Reading a helix-and-loop site on a nucleoside 2-deoxyribosyltransferase, one edit at a time

The target is nucleoside 2-deoxyribosyltransferase from Candidatus Saccharibacteria, possibly one domain of it. The binder is a nanobody, a single antibody domain that reaches its target mainly through three loops, CDR1, CDR2 and CDR3. The site poses a mixed chemical problem. Its helices offer small alanines and greasy leucines, but acidic and basic side chains stand among them, and the neighboring loops add more charge along with some glycine. A binder has to bury nonpolar surface here without stranding polar groups, and it has to fit closely where the target's own side chains are small. Every structure and every binding result below was computed; nothing was measured in a laboratory.

Target sequence: MKILVSASMRHADKFAALQELLEAAGYQATMPQTEERLTKRQYIDEHMSRLQDSNALLLANFDDERGDGYIGASCFFEAGWAFALGKPVYALRPIDAKSPFAEDLMAIDCTVINGDMSKIKGGIDE

Starting binder sequence: EVQLQASGGGFVQPGGSLRLSCAASGYTLSHFAIGWFRQAPGKEREFVSAISGNREPDTYYADSVKGRFTISRDNSKNTVYLQMNSLRAEDTATYYCAPNVGFTGLDKVEYYPYWGQGTQVTVSS

Residues are numbered sequentially along each chain shown, not by an antibody scheme. Each step tested its edits on the running best, which at first was the starting binder.

Step 1. The edit was T to H at position 28, in the binder's CDR1. T28 made a hydrogen bond to the target's E20 through its backbone, not its side chain. The H28 variant was scored against the running best, and its predicted binding was judged worse. T28 therefore stayed. The modelled backbone hydrogen bond to E20 survived the edit, so the listed contacts don't explain the loss. The bulkier histidine ring may simply have suited its surroundings less well.

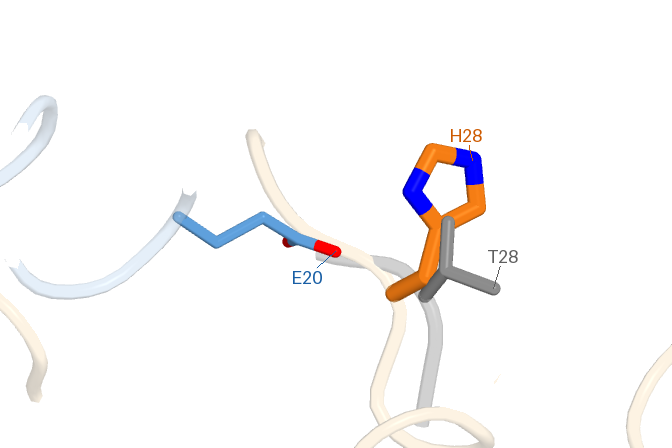
Binder edit T28H beside target residue E20, with the old side chain in gray, the new one in orange and the target in blue. Dashes in these pictures mark polar contacts in a single prediction; a bond that most other predictions lack is treated as absent in the text.

Step 2. The edit was F to Y at position 103, in CDR3. F103 was the most deeply engaged side chain of the starting binder, lying against the target's K14, A17, L18, L21, F62 and L92. Tyrosine keeps the aromatic ring and adds a hydroxyl. Making this edit was predicted to send binding down by a large margin, and F103 was kept. The model could not place Y103 reliably, so there are no new contacts to read. The likely reason is polarity, since the added hydroxyl would sit among mostly nonpolar neighbors.

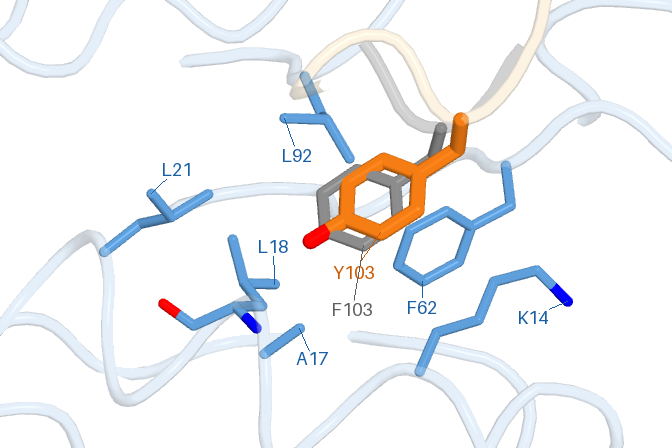
Binder edit F103Y with target residues K14, A17, L18, L21, F62 and L92.

Step 3. The same position was edited again, this time F to L at position 103. Leucine is as greasy as phenylalanine's surroundings but lacks the flat ring that touched those six target residues. Introducing L103 into the binder greatly decreased its predicted affinity for the target, so F103 remained in the running best. Again the new side chain had no trustworthy placement. Leucine is nonpolar, so polarity can't be the fault here; the loss more likely reflects the missing aromatic ring and its contact surface.

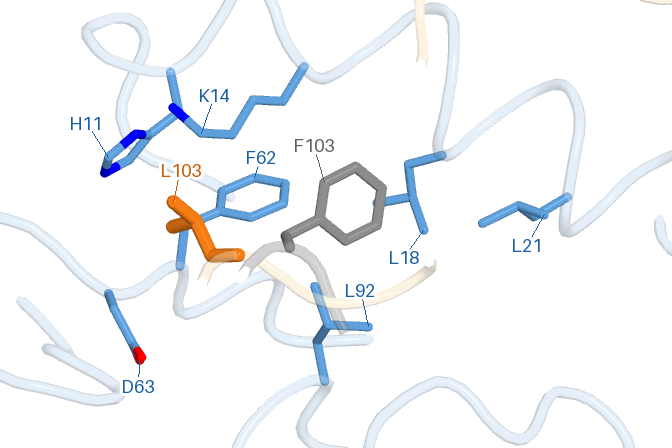
Binder edit F103L, laid onto the earlier design's pose, with target residues H11, K14, L18, L21, F62, D63 and L92.

Step 4. The edit was V to H at position 101, also in CDR3. V101 was a compact, nonpolar side chain resting on the target's L21 and G115. Histidine is larger and more polar. The edit left the binder's predicted hold on the target looser than that of the running best, and V101 stayed. H101 could not be positioned with confidence. A plausible reading is that a bigger, more polar group is poorly matched to a leucine and a glycine.

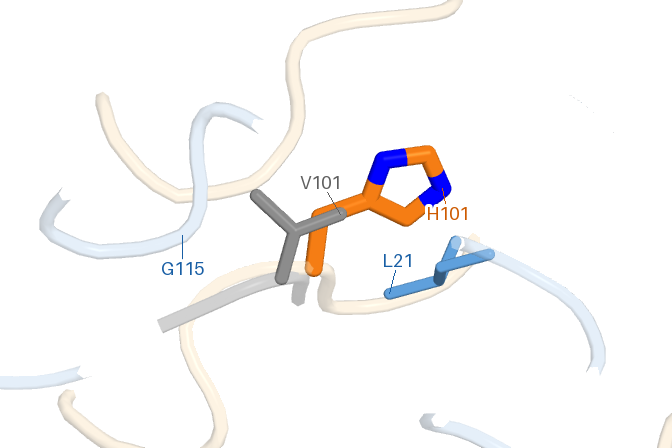
Binder edit V101H with target residues L21 and G115.

Step 5. Two edits were made together: N to Y at position 54, in CDR2, and Y to Q at position 111, in CDR3. N54 only grazed the target's D13, while Y111 both lay against R93 and hydrogen-bonded to it. The double variant was scored against the running best, and its predicted binding was judged about equivalent. The running best was left unchanged. In the model Y54 rested on K14 and the binder's R55 came to lie against D13, while Q111 kept only a slight contact with R93. The gains near D13 and K14 may have offset the loss at R93, but the pair can't be separated.

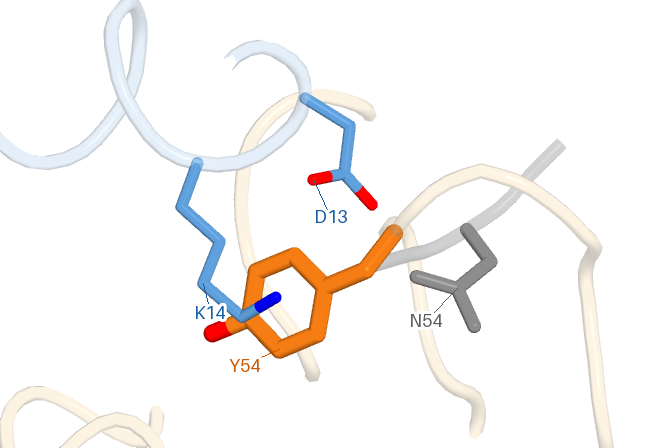
Binder edit N54Y with target residues D13 and K14.

Step 6. Two edits again: F to W at position 32, in CDR1, and Y to S at position 111. F32 lay against the target's A17, E20 and L21, and Y111 held R93 as before. If you made this pair of edits, binding was predicted to go down sharply, so F32 and Y111 both stayed. Neither new side chain had a dependable position. Tryptophan is larger than phenylalanine and serine much smaller than tyrosine, so either change could have hurt, and this step alone can't say which did.

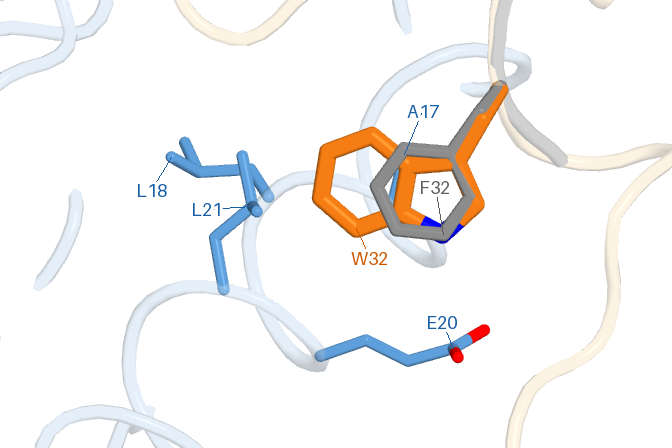
Binder edit F32W, laid onto the earlier design's pose, with target residues A17, L18, E20 and L21.

Step 7. The edits were F to Y at position 103 and Y to K at position 111. The first had been tried alone in step 2; the second replaced the tyrosine touching R93 with a positively charged side chain. Introducing the two together strongly decreased the binder's predicted affinity for the target, and neither was carried forward. The model gave no reliable placement for Y103 or K111. The loss with F103Y alone was already large, so it could account for this result. Lysine facing the like-charged R93 may have added to it, but that was not isolated.

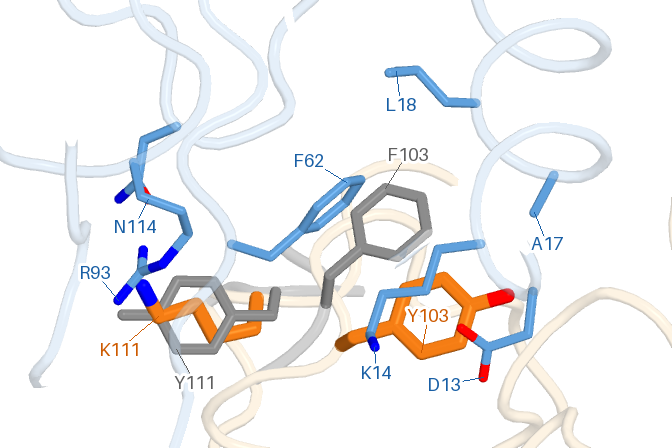
Binder edits F103Y and Y111K, laid onto the earlier design's pose, with target residues D13, K14, A17, L18, F62, R93 and N114.

Step 8. The edit was F to Y at position 32, this time with no partner. F32 still lay against A17, E20 and L21 on the target's helix. The edit left the binder's hold on the target looser than before, by prediction, and F32 was retained. Y32 could not be placed with confidence. Because the ring is the same and only a hydroxyl is new, the added polarity beside A17 and L21 is the likeliest cause.

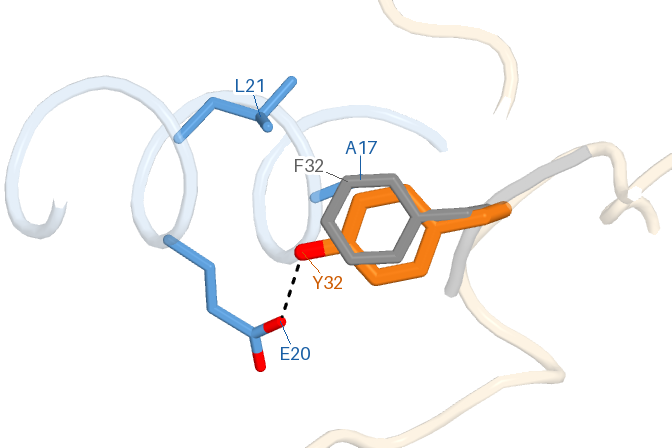
Binder edit F32Y with target residues A17, E20 and L21.

Step 9. The edit was Y to F at position 27, at the start of CDR1. Y27 lay against the target's A24. Here the hydroxyl was taken away instead of added. The F27 variant was scored against the running best, and its predicted binding was judged about the same, so Y27 stayed. In the model F27 let go of A24 and made only a light contact with E20. The hydroxyl of Y27 was probably contributing little.

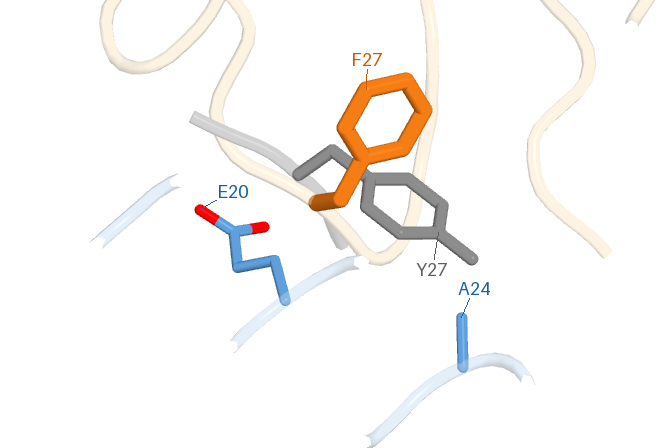
Binder edit Y27F with target residues E20 and A24.

Step 10. The edits were F to L at position 103, seen alone in step 3, and Y to H at position 111. F103 filled the contact with K14, A17, L18, L21, F62 and L92, and Y111 met R93. Making both edits was predicted to drive binding far down, and both were dropped. Neither L103 nor H111 had a confident position. Since F103L had brought a large loss by itself, this result says little about histidine at position 111.

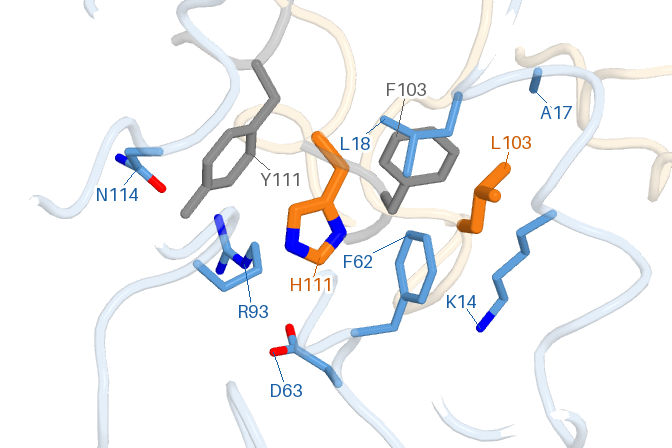
Binder edits F103L and Y111H with target residues K14, A17, L18, F62, D63, R93 and N114.

Step 11. The edits were Y to M at position 27 and N to H at position 54. Y27 touched A24, and N54 brushed D13. Introducing them left the binder's predicted affinity for the target about unchanged, and the running best kept Y27 and N54. M27 shifted to a faint contact with E20, while H54 stayed as lightly placed near D13 as asparagine had been. Both positions made slim contacts before and after, which fits a flat result.

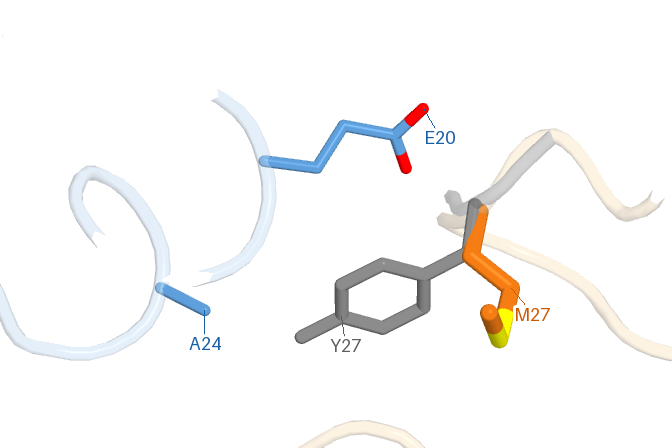
Binder edit Y27M with target residues E20 and A24.

Step 12. The edits were Y to L at position 27 and Y to H at position 111. The first gave up the contact with A24, the second the packing and hydrogen bond at R93. Together they left the binder's hold on the target tighter than the running best's, by prediction, so L27 and H111 were both carried forward. Their own contacts were slight, L27 with E20 and H111 with R93. Elsewhere, T28 gained a hydrogen bond to E20 and the side chain of Y114 gained one to the backbone of G115, while T104 lost its hydrogen bond to D63. The new bonds may explain the gain, but neither edit can claim it alone.

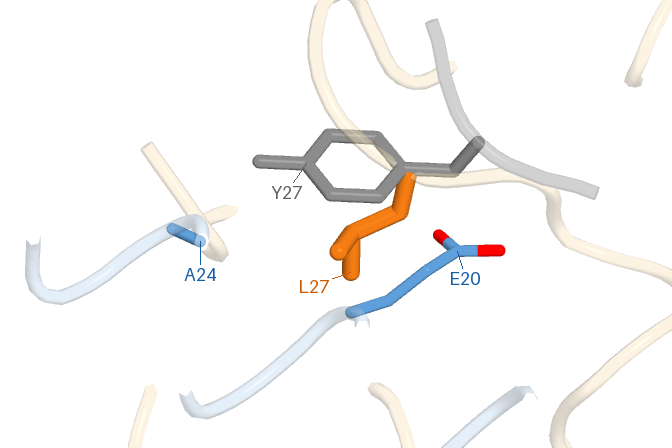
Binder edit Y27L with target residues E20 and A24.

Step 13. On this new running best, the edit was V to A at position 101. V101 had been resting on L21 and G115 in the starting binder, and alanine offers less surface to do so. The A101 variant was scored against the running best, and its predicted binding was judged far better. A101 was carried forward. It touched G115 only, yet T104 regained its hydrogen bond to D63 and lay against R93, and P113 reached D116; T28 lost the hydrogen bond gained in step 12. The smaller side chain probably let the rest of CDR3 sit closer.

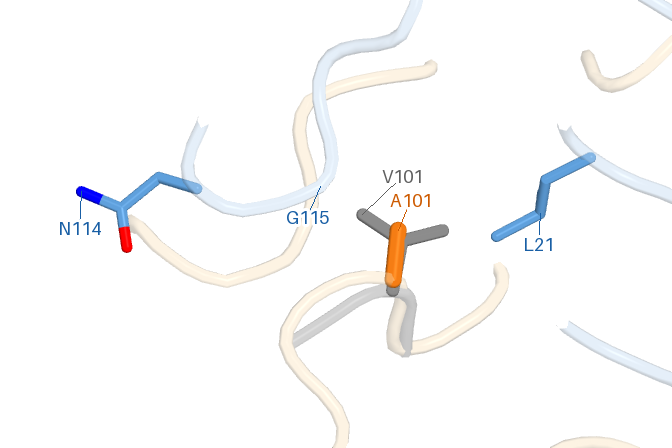
Binder edit V101A with target residues L21, N114 and G115.

Step 14. The edit was L to P at position 27. L27 made only a light contact with E20, so little seemed to be at stake in the side chain itself. If you made this edit, binding was predicted to fall steeply, and L27 stayed. P27 had no reliable placement. Proline's ring stiffens the backbone, so the likely harm was to the shape of CDR1 and not to the slim contact at position 27.

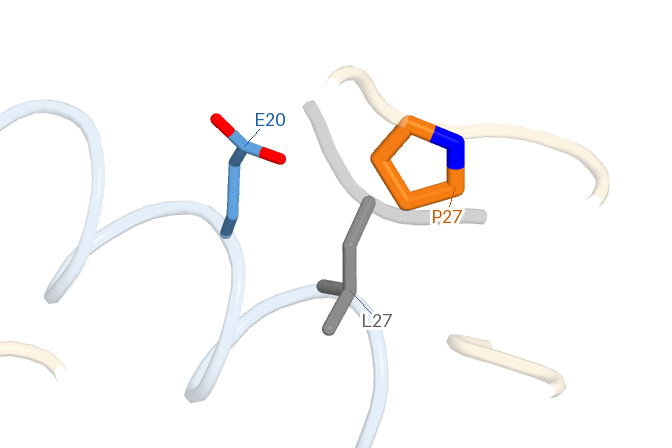
Binder edit L27P, laid onto the earlier design's pose, with target residue E20.

Step 15. The edit was G to L at position 102, between A101 and F103. G102, with no side chain, just met R93. Introducing L102 greatly increased the binder's predicted affinity for the target, and it was carried forward. L102 lay against L92, R93, N114 and G115, and Y114 settled on L21. In exchange, A101 left G115, and F103 lost L18 and L21. The new nonpolar surface likely outweighed those losses.

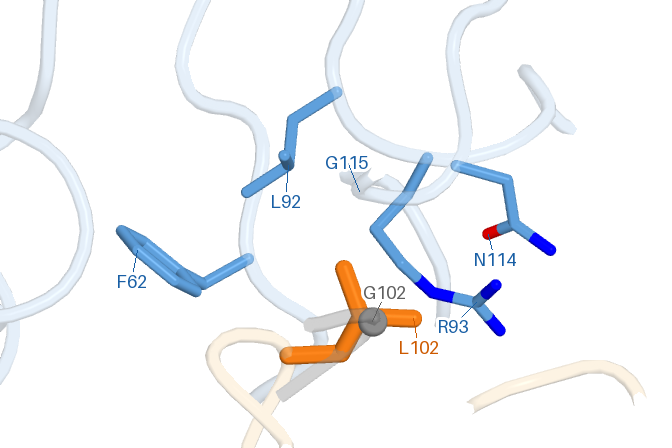
Binder edit G102L with target residues F62, L92, R93, N114 and G115.

The design from step 15 is the overall best, predicted to bind far better than the starting binder. It carries four edits: Y27L, V101A, G102L and Y111H.

Final binder sequence: EVQLQASGGGFVQPGGSLRLSCAASGLTLSHFAIGWFRQAPGKEREFVSAISGNREPDTYYADSVKGRFTISRDNSKNTVYLQMNSLRAEDTATYYCAPNALFTGLDKVEHYPYWGQGTQVTVSS

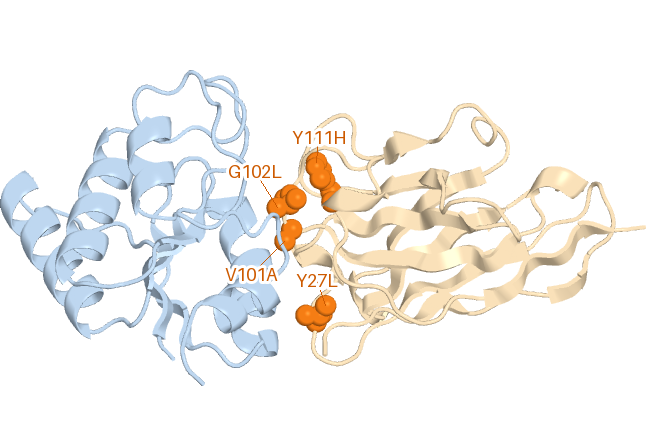
The whole final complex, with the target in pale blue, the binder in pale orange and the side chains that differ from the start as orange spheres.

What does this target want from a binder? The predictions favor a nonpolar, aromatic anchor at position 103, set against K14 and A17: both tyrosine and leucine brought large losses there. Position 32 also favors phenylalanine, against A17, E20 and L21. Tyrosine alone was worse, and tryptophan failed only in company with Y111S, so its own effect is unknown.

Beside that anchor, position 101 favors a small nonpolar side chain. Alanine beat valine, and histidine lost to it. Position 102 favors leucine over glycine, giving nonpolar cover to L92, R93, N114 and G115, though nothing else was tried there.

Position 27 is more forgiving. Phenylalanine was neutral, methionine was neutral beside N54H, and leucine was part of an improving pair, but proline is best avoided. Position 28 favors threonine over histidine, for reasons the contacts leave open. Position 54 tolerated tyrosine and histidine, each tested only with a partner. Position 111 remains uncertain, because every edit there came with another.

Polar partners matter too. In the final model T104 hydrogen-bonds to D63, H31 to E20, N54 to D13 and Y114 to the backbone of M117. None of these was tested by an edit except N54, so keeping them is a sensible default, not a proven rule. Overall, the predictions favor greasy surface in the center, small size at position 101, and no added hydroxyl on the two key phenylalanines.